The starting design was a nanobody modelled with its three binding loops (CDRs) and part of its framework against a bacterial AP2 domain-containing protein, possibly just one domain of it. All structures and binding changes here came from computation on predicted interfaces, and none was measured.

Target: MDSLIHEFAKQIRDADGHLYKARVLGRQRGDGTWIGWIEFSPRGTGGVVRRTKRETTQPSRNALRYWASGVQQTYLEGALERALHA

Starting design: QVQLQESGGGLVQPGGSLRLSCAASGRTSSNYLMGWFRQAPGKGREFVASIFWIGGFTDYTDSVKGRFTISRDNAKNTMYLQMNNLKPEDTATYYCARPTPFPPDYSEGGWGHWGQGTQVTVSS

A model of the two together, with the target as the first chain:
């Protein structure tokens, strides 16, 4: 089951000017480690949620949350491009 | 710089208890994560437990849930691991650690601050 790890306060704009809200989701794997990825939800109606592949693997949920709290805007911009054009 | 010092390890019979301490020194200007890892002979380090210094949210690896309790004492700048109902498979060197900010995708190596370790041996 996917867990919400972190919500980013700033919105992210794609190359066409569309706005998204970003959040980190995570899931514990069978070996006990946690994978995290970033979900981008379009602002407004009718848009499709976009997701990156795994962005990080961390030893615990708290470590994943700590990772997420350090993510900067420039990383999110790159992650959005990965989610849109994967 | 953060410096970490473990203590409280020892030899104990199965079913026994130990309490590990990790004294931390250095500046803490923001909420930070600390954790315990352990390493058995011939194996890699594995995650045991972690705690956020502010808020006190905890995580545990499944094999220790219900038996181990992580805690901290802000006044003493010390983290603890209370280990109950110890089993031979808990035998390991126990390390306290703290991650670097925004660690890259990697194993225990993203935890950049480590103590020297304290030995826990559970033997009949």
């Amino acid at each position: 089951m996917d867990s919400l790890i972190h919500e980013f306060a700033k919105q992210i704009r794609d190359a066409d000017g569309h706005l998204y809200k970003a959040r980190v989701l995570g899931r514990q794997r069978g070996d006990g480690t946690w994978i995290g990825w970033i979900e981008f939800s379009p602002r407004g109606t009718g848009g499709v949620v976009r997701r990156t592949k795994r962005e990080t693997t961390q030893p615990s949920r708290n470590a994943l949350r700590y990772w997420a709290s350090g993510v900067q805007q420039t990383y999110l911009e790159g992650a959005l491009e990965r989610a849109l054009h994967a | 710089q953060v410096q970490l010092q473990e203590s409280g390890g020892g030899l104990v019979q199965p079913g026994g208890s130990l309490r590990l301490s990790c004294a931390a020194s250095g500046r803490t200007s923001s909420n930070y994560l600390m954790g315990w890892f352990r390493q058995a002979p011939g194996k890699g380090r594995e995650f045991v437990a972690s705690i956020f210094w502010i808020g006190g949210f905890t995580d545990y690896t499944d094999s220790v849930k219900g038996r181990f309790t992580i805690s901290r004492d802000n006044a003493k700048n010390t983290m603890y691991l209370q280990m109950n109902n110890l089993k031979p498979e808990d035998t390991a060197t126990y390390y306290c650690a703290r991650p670097t900010p925004f660690p890259p995708d990697y194993s225990e190596g993203g935890w950049g601050h480590w103590g020297q370790g304290t030995q826990v041996t559970v033997s009949s």

Numbering runs sequentially along each chain, without an antibody scheme. The binder's Leu33, Phe52 and Pro99 gathered around Tyr66 on a target helix, with Phe102 on nearby Trp67 and Gly70. The binder's Phe37, Phe47 and Trp111 covered the target's loop residue Pro59, while its Asp59 hydrogen-bonded to the backbone of target Arg61 and Asn62.

The first round paired Y32I in CDR1 with P103A in CDR3. Tyr32 had only grazed the target's Tyr66, and Pro103 had no lasting contact. The model said the pair strengthened the interface, and it became the running best. Ile32 still only grazed Tyr66, but Ala103 made backbone hydrogen bonds to target Gln58 and Trp67, and the binder's Tyr106 paired backbones with target Thr57. Replacing proline frees a backbone NH, which may have helped, though neither swap was tested alone.

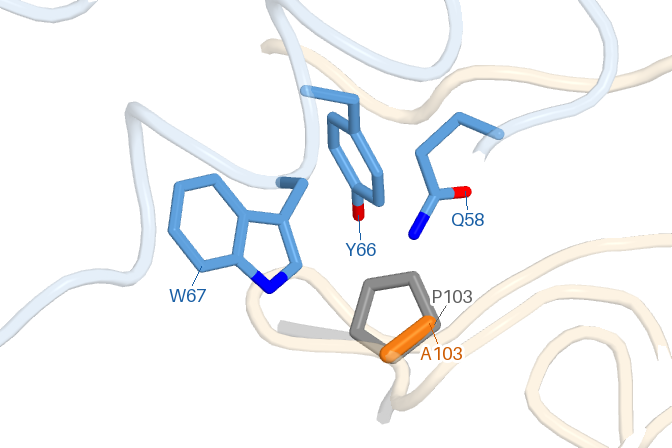
P103A near target Gln58, Tyr66 and Trp67, with the old side chain gray, the new one orange and target residues blue. Here and below, any dashes link polar atoms that lie close in one sampled model; the text follows the consensus of the predictions, so the two can differ.

Next came F52Q in CDR2 with A103V. Phe52 had rested on the target's Asn62, Arg65 and Tyr66, and Ala103 held its backbone bonds to Gln58 and Trp67. The predicted call was sharply reduced binding. The variant could not be placed reliably, so blame could not be divided between the lost ring and the branched valine.

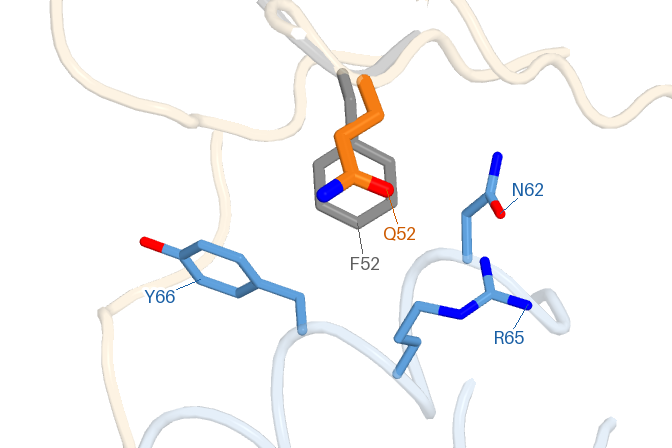
F52Q beside target Asn62, Arg65 and Tyr66.

F57D changed a CDR2 residue that had made a backbone hydrogen bond with target Asn62. Against the running best, it was predicted to give a better binder, and it was kept. Asp57 formed a salt bridge with target Arg65, while the binder's Ser50 lost its bond to Asn62. Pairing opposite charges may have made that trade worthwhile in this design.

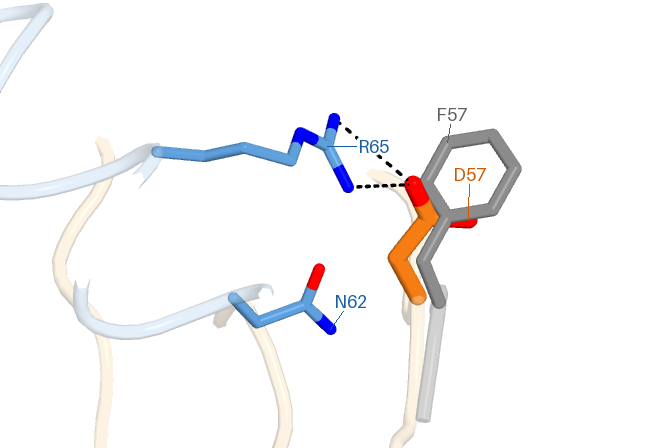
F57D with target Asn62 and Arg65.

Y106W and W111Y arrived together in CDR3. Tyr106 had paired backbones with target Thr57 and lain on Gln58 and Pro59, while Trp111 touched Pro59 and Ala63. The computed consequence was stronger binding, and both were carried forward. Trp106 kept the same partners, Tyr111 retained only Pro59, and the binder's Asp59 lost a hydrogen bond to target Ser60. The contacts did not explain the gain.

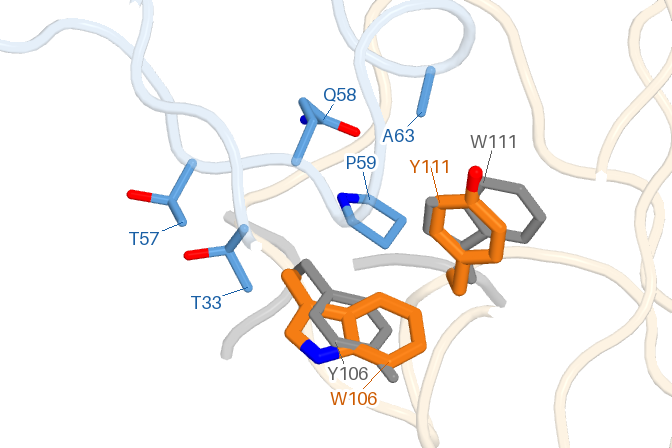
Y106W and W111Y among target Thr57, Gln58, Pro59 and Ala63.

D105E lengthened a CDR3 side chain. Asp105 had a salt bridge with target Arg54, packing and a hydrogen bond with Thr56, and a bond to the Thr57 backbone. Owing to the swap, the modelled complex weakened greatly. Glu105 still reached Arg54 and Thr57 but lost Thr56. Charge alone was evidently insufficient, and the extra methylene probably spoiled the fit against the strand.

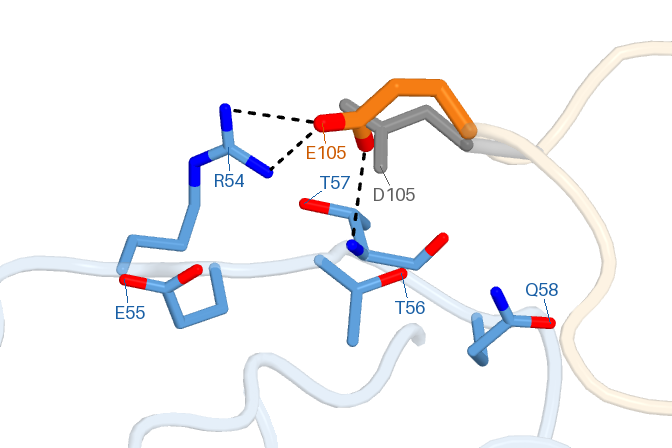
D105E alongside target Arg54, Thr56 and Thr57.

S107G altered a CDR3 residue with no persistent target contact. Next to the running best, the variant was predicted to bind better, and it took over. Gly107 made no steady contact either. Glycine allows unusual backbone angles and may have eased the loop, but the contacts offered no explanation.

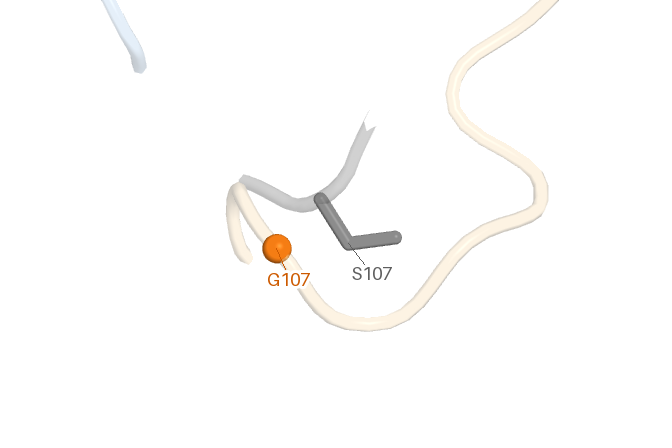
S107G, with no target residue near enough to draw.

F52L put an aliphatic side chain in place of the ring lying on target Asn62, Arg65 and Tyr66. The model said this weakened the interface severely. Leu52 touched only Asn62, and the binder's Asp57 lost its salt bridge to Arg65. The broad, flat ring probably both covered the helix and held the arginine in position.

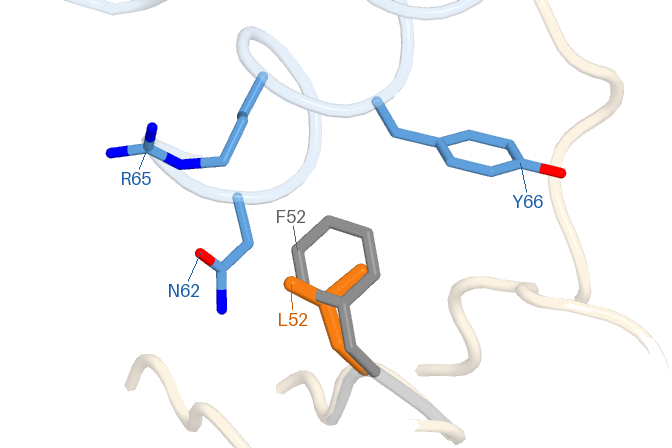
F52L facing target Asn62, Arg65 and Tyr66.

The following round tried Y111G, removing a ring that sat on target Pro59. The prediction was reduced binding. Gly111 had no stable contact, and although the binder's Asp59 and Trp106 picked up packing on target Ser60 and Ala63 respectively, its Asp105 lost Arg54, Thr56 and Thr57. The tyrosine may therefore have braced the rest of CDR3.

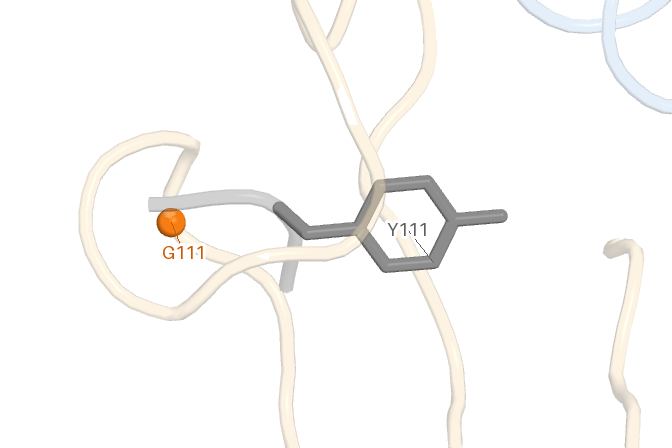
Y111G, with the old binder laid onto the new pose and no target residue close enough to show.

N31I and L33Y both fell in CDR1. Asn31 had brushed target Tyr66, and Leu33 had nestled against Asn62, Ala63 and Tyr66. The pair was predicted to leave binding about unchanged, so the running best stood. Ile31 made no lasting contact, though neighbouring Ile32 settled onto Tyr66. Tyr33 kept the leucine's partners and added hydrogen bonds to target Ser60 and the Ala63 backbone. New hydrogen bonds need not pay, since polar groups must shed water to form them.

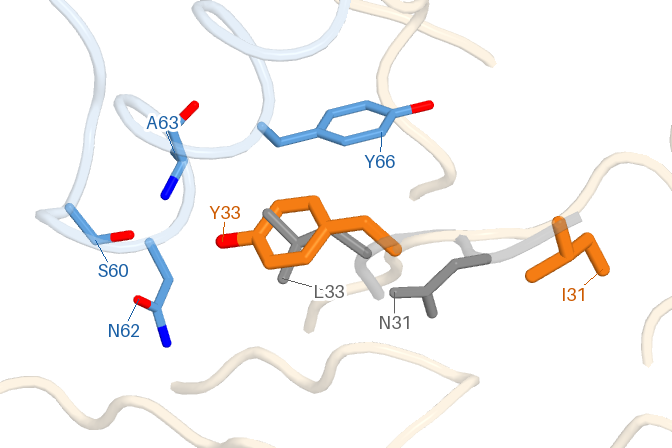
L33Y and N31I, with target Ser60, Asn62, Ala63 and Tyr66.

F52S was then combined with Y111R, replacing the rings on the target's Asn62, Arg65 and Tyr66 and on its Pro59. The predicted consequence was much weaker binding. Neither new residue held a contact. The binder's Asp57 and Asp59 gained bonds to target Asn62, and Asp59 packed on Ser60, but Asp105 again lost its partners. Either swap could have hurt, as both positions had already suffered on losing their rings.

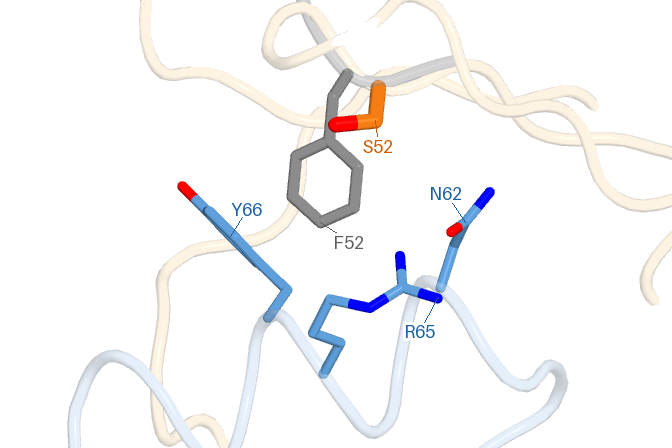
F52S opposite target Asn62, Arg65 and Tyr66.

P104Y changed a CDR3 proline whose backbone bonded to target Gln58. With this swap, the modelled complex became far weaker. Tyr104 kept that bond and the binder's Asp59 gained packing on Ser60, but Ala103 lost Gln58, Asp105 lost Thr56, and Tyr111 left Pro59. The proline's rigidity had probably kept its neighbours aligned.

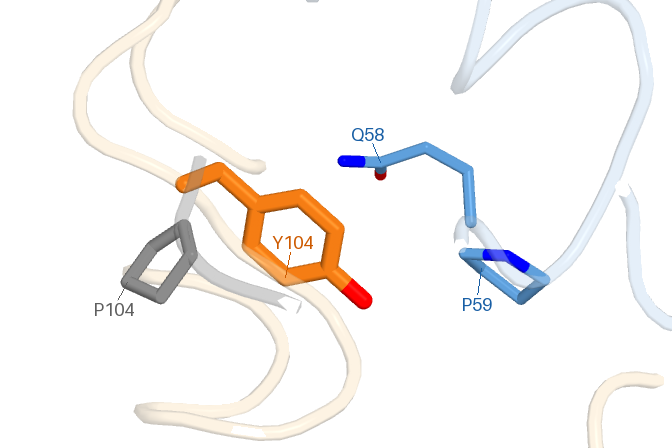
P104Y next to target Gln58 and Pro59.

L33V shortened the side chain lying against target Asn62, Ala63 and Tyr66. Compared with the running best, the variant was predicted to bind far worse. No dependable pose emerged. Valine branches close to the backbone and perhaps lacked the reach of leucine or tyrosine.

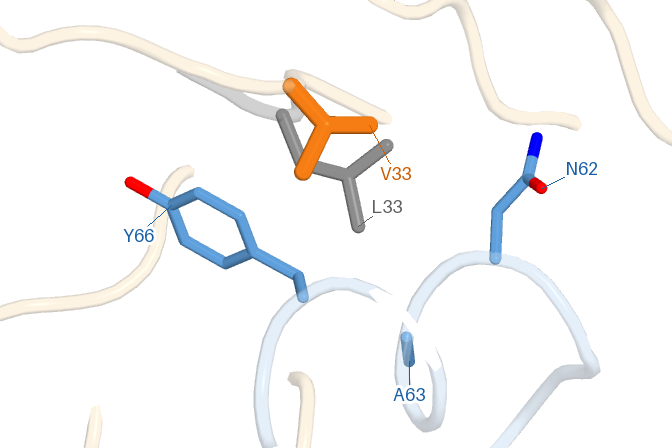
L33V laid onto the earlier design's pose, with target Asn62, Ala63 and Tyr66.

F102T replaced a CDR3 ring that by now lay on the target's Trp67, Gly70, Val71 and Tyr75. The model indicated a much weaker interface. Thr102 found no steady partner, and the binder's Pro104, Asp105 and Trp106 lost hydrogen bonds to target Gln58, Thr56 and Thr57 respectively. The ring seemed to anchor the loop in a hydrophobic patch that a small polar residue could not fill.

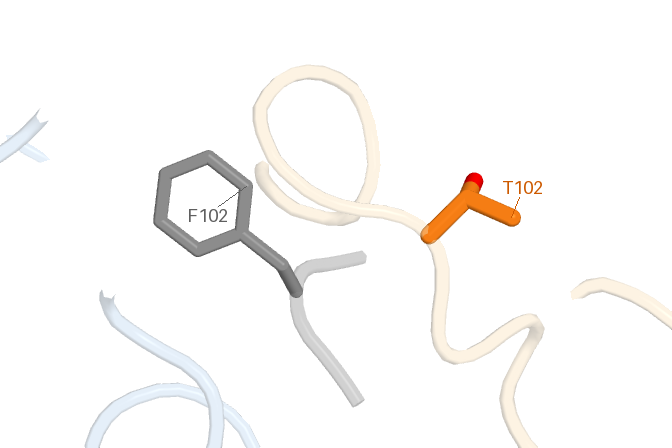
F102T, with the old binder laid onto the new pose and no target residue within drawing range.

F102L tried leucine on that same patch. The predicted call was a steep drop in binding. Leu102 reached target Trp67, Gly70 and Val71 but missed Tyr75, and Pro104 and Asp105 again lost their bonds to Gln58 and Thr56. Hydrophobicity apparently had to come with the ring's size and shape.

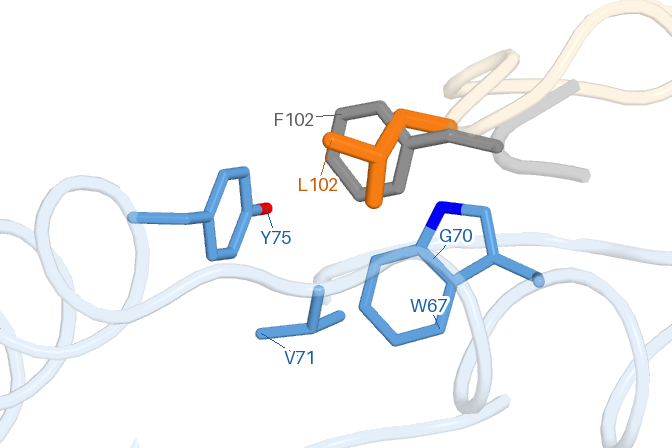
F102L against target Trp67, Gly70, Val71 and Tyr75.

L33W came with D57R. Leu33 had contacted target Asn62, Ala63 and Tyr66, and Asp57 had paired with Arg65. Against the running best, this was predicted to be a far poorer binder. No trustworthy pose was found. Tryptophan may have crowded the helix, or the new arginine may have repelled Arg65, and the round could not separate the two.

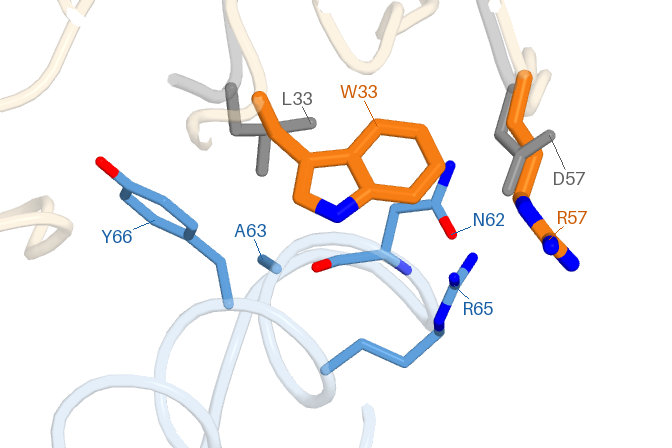
L33W and D57R laid onto the earlier design's pose, with target Asn62, Ala63, Arg65 and Tyr66.

F52V and F102Y changed the rings on target Asn62, Arg65 and Tyr66 and on the patch around Trp67. The computed result was greatly weakened binding, with no reliable placement of the binder. Earlier losses at position 52 made valine a sufficient suspect, so tyrosine at 102 could not be judged by itself.

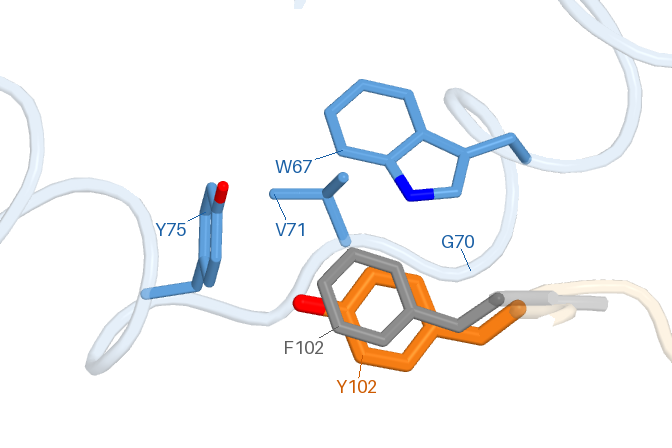
F102Y by target Trp67, Gly70, Val71 and Tyr75.

S50E enlarged a CDR2 residue that only skimmed target Ser60 and Asn62. Owing to this swap, the predicted complex weakened drastically. The model settled on no convincing pose. A long, charged side chain possibly had no room there, showing that a light contact need not mean free space.

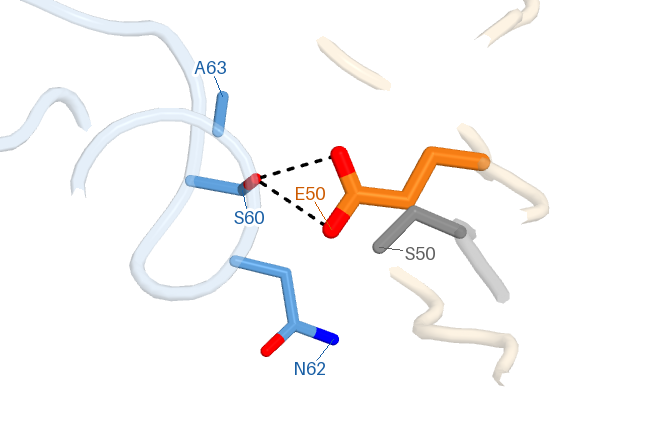
S50E near target Ser60, Asn62 and Ala63.

D57F restored the original phenylalanine in place of the aspartate paired with target Arg65. Next to the running best, the variant was predicted to bind about equally well, and it was not adopted. Phe57 regained its backbone bond to target Asn62, and the binder's Ser50 bonded to Asn62 again. The salt bridge's earlier advantage thus appeared to depend on the surrounding design.

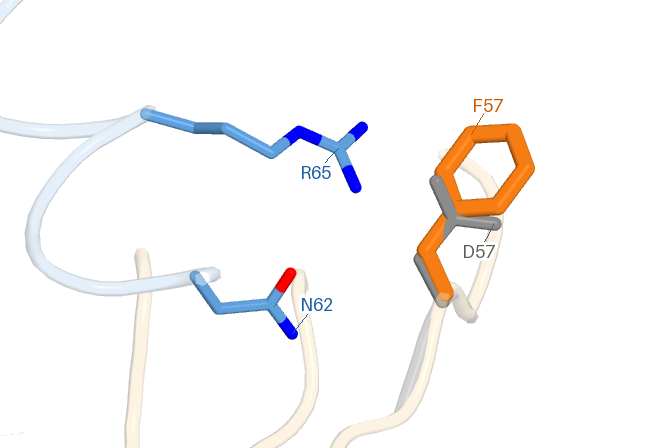
D57F beside target Asn62 and Arg65.

The overall best was the design reached with S107G, which also carried Y32I, P103A, F57D, Y106W and W111Y. Its interface was modelled with confidence, and it was predicted to bind far better than the start.

Final design: QVQLQESGGGLVQPGGSLRLSCAASGRTSSNILMGWFRQAPGKGREFVASIFWIGGDTDYTDSVKGRFTISRDNAKNTMYLQMNNLKPEDTATYYCARPTPFAPDWGEGGYGHWGQGTQVTVSS

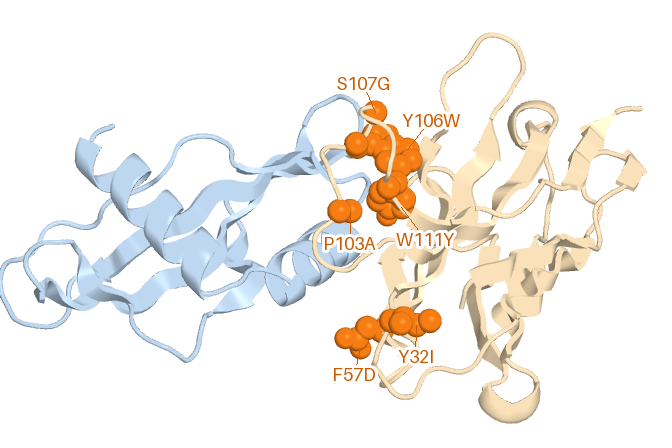
The whole final complex, with the target pale blue, the binder pale orange and side chains changed from the start as orange spheres.

For this target, the predictions favored phenylalanine at binder positions 52 and 102, the first over target Asn62, Arg65 and Tyr66, the second over Trp67, Gly70, Val71 and Tyr75. Position 33 suited leucine, with tyrosine tolerated alongside N31I. Aromatics at 37, 47, 106 and 111 surrounded target Pro59, though 37 and 47 were never varied. Along the target's Arg54 to Gln58 stretch, the preferred CDR3 had Ala103, a rigid Pro104, a short acidic Asp105 and backbone pairing through Trp106, followed by Gly107. Position 57 accepted aspartate or phenylalanine. The predictions argued against shrinking the rings at 52, 102 or 111, shortening Leu33, lengthening Asp105, replacing Pro104 with tyrosine, or putting a long acidic side chain at 50.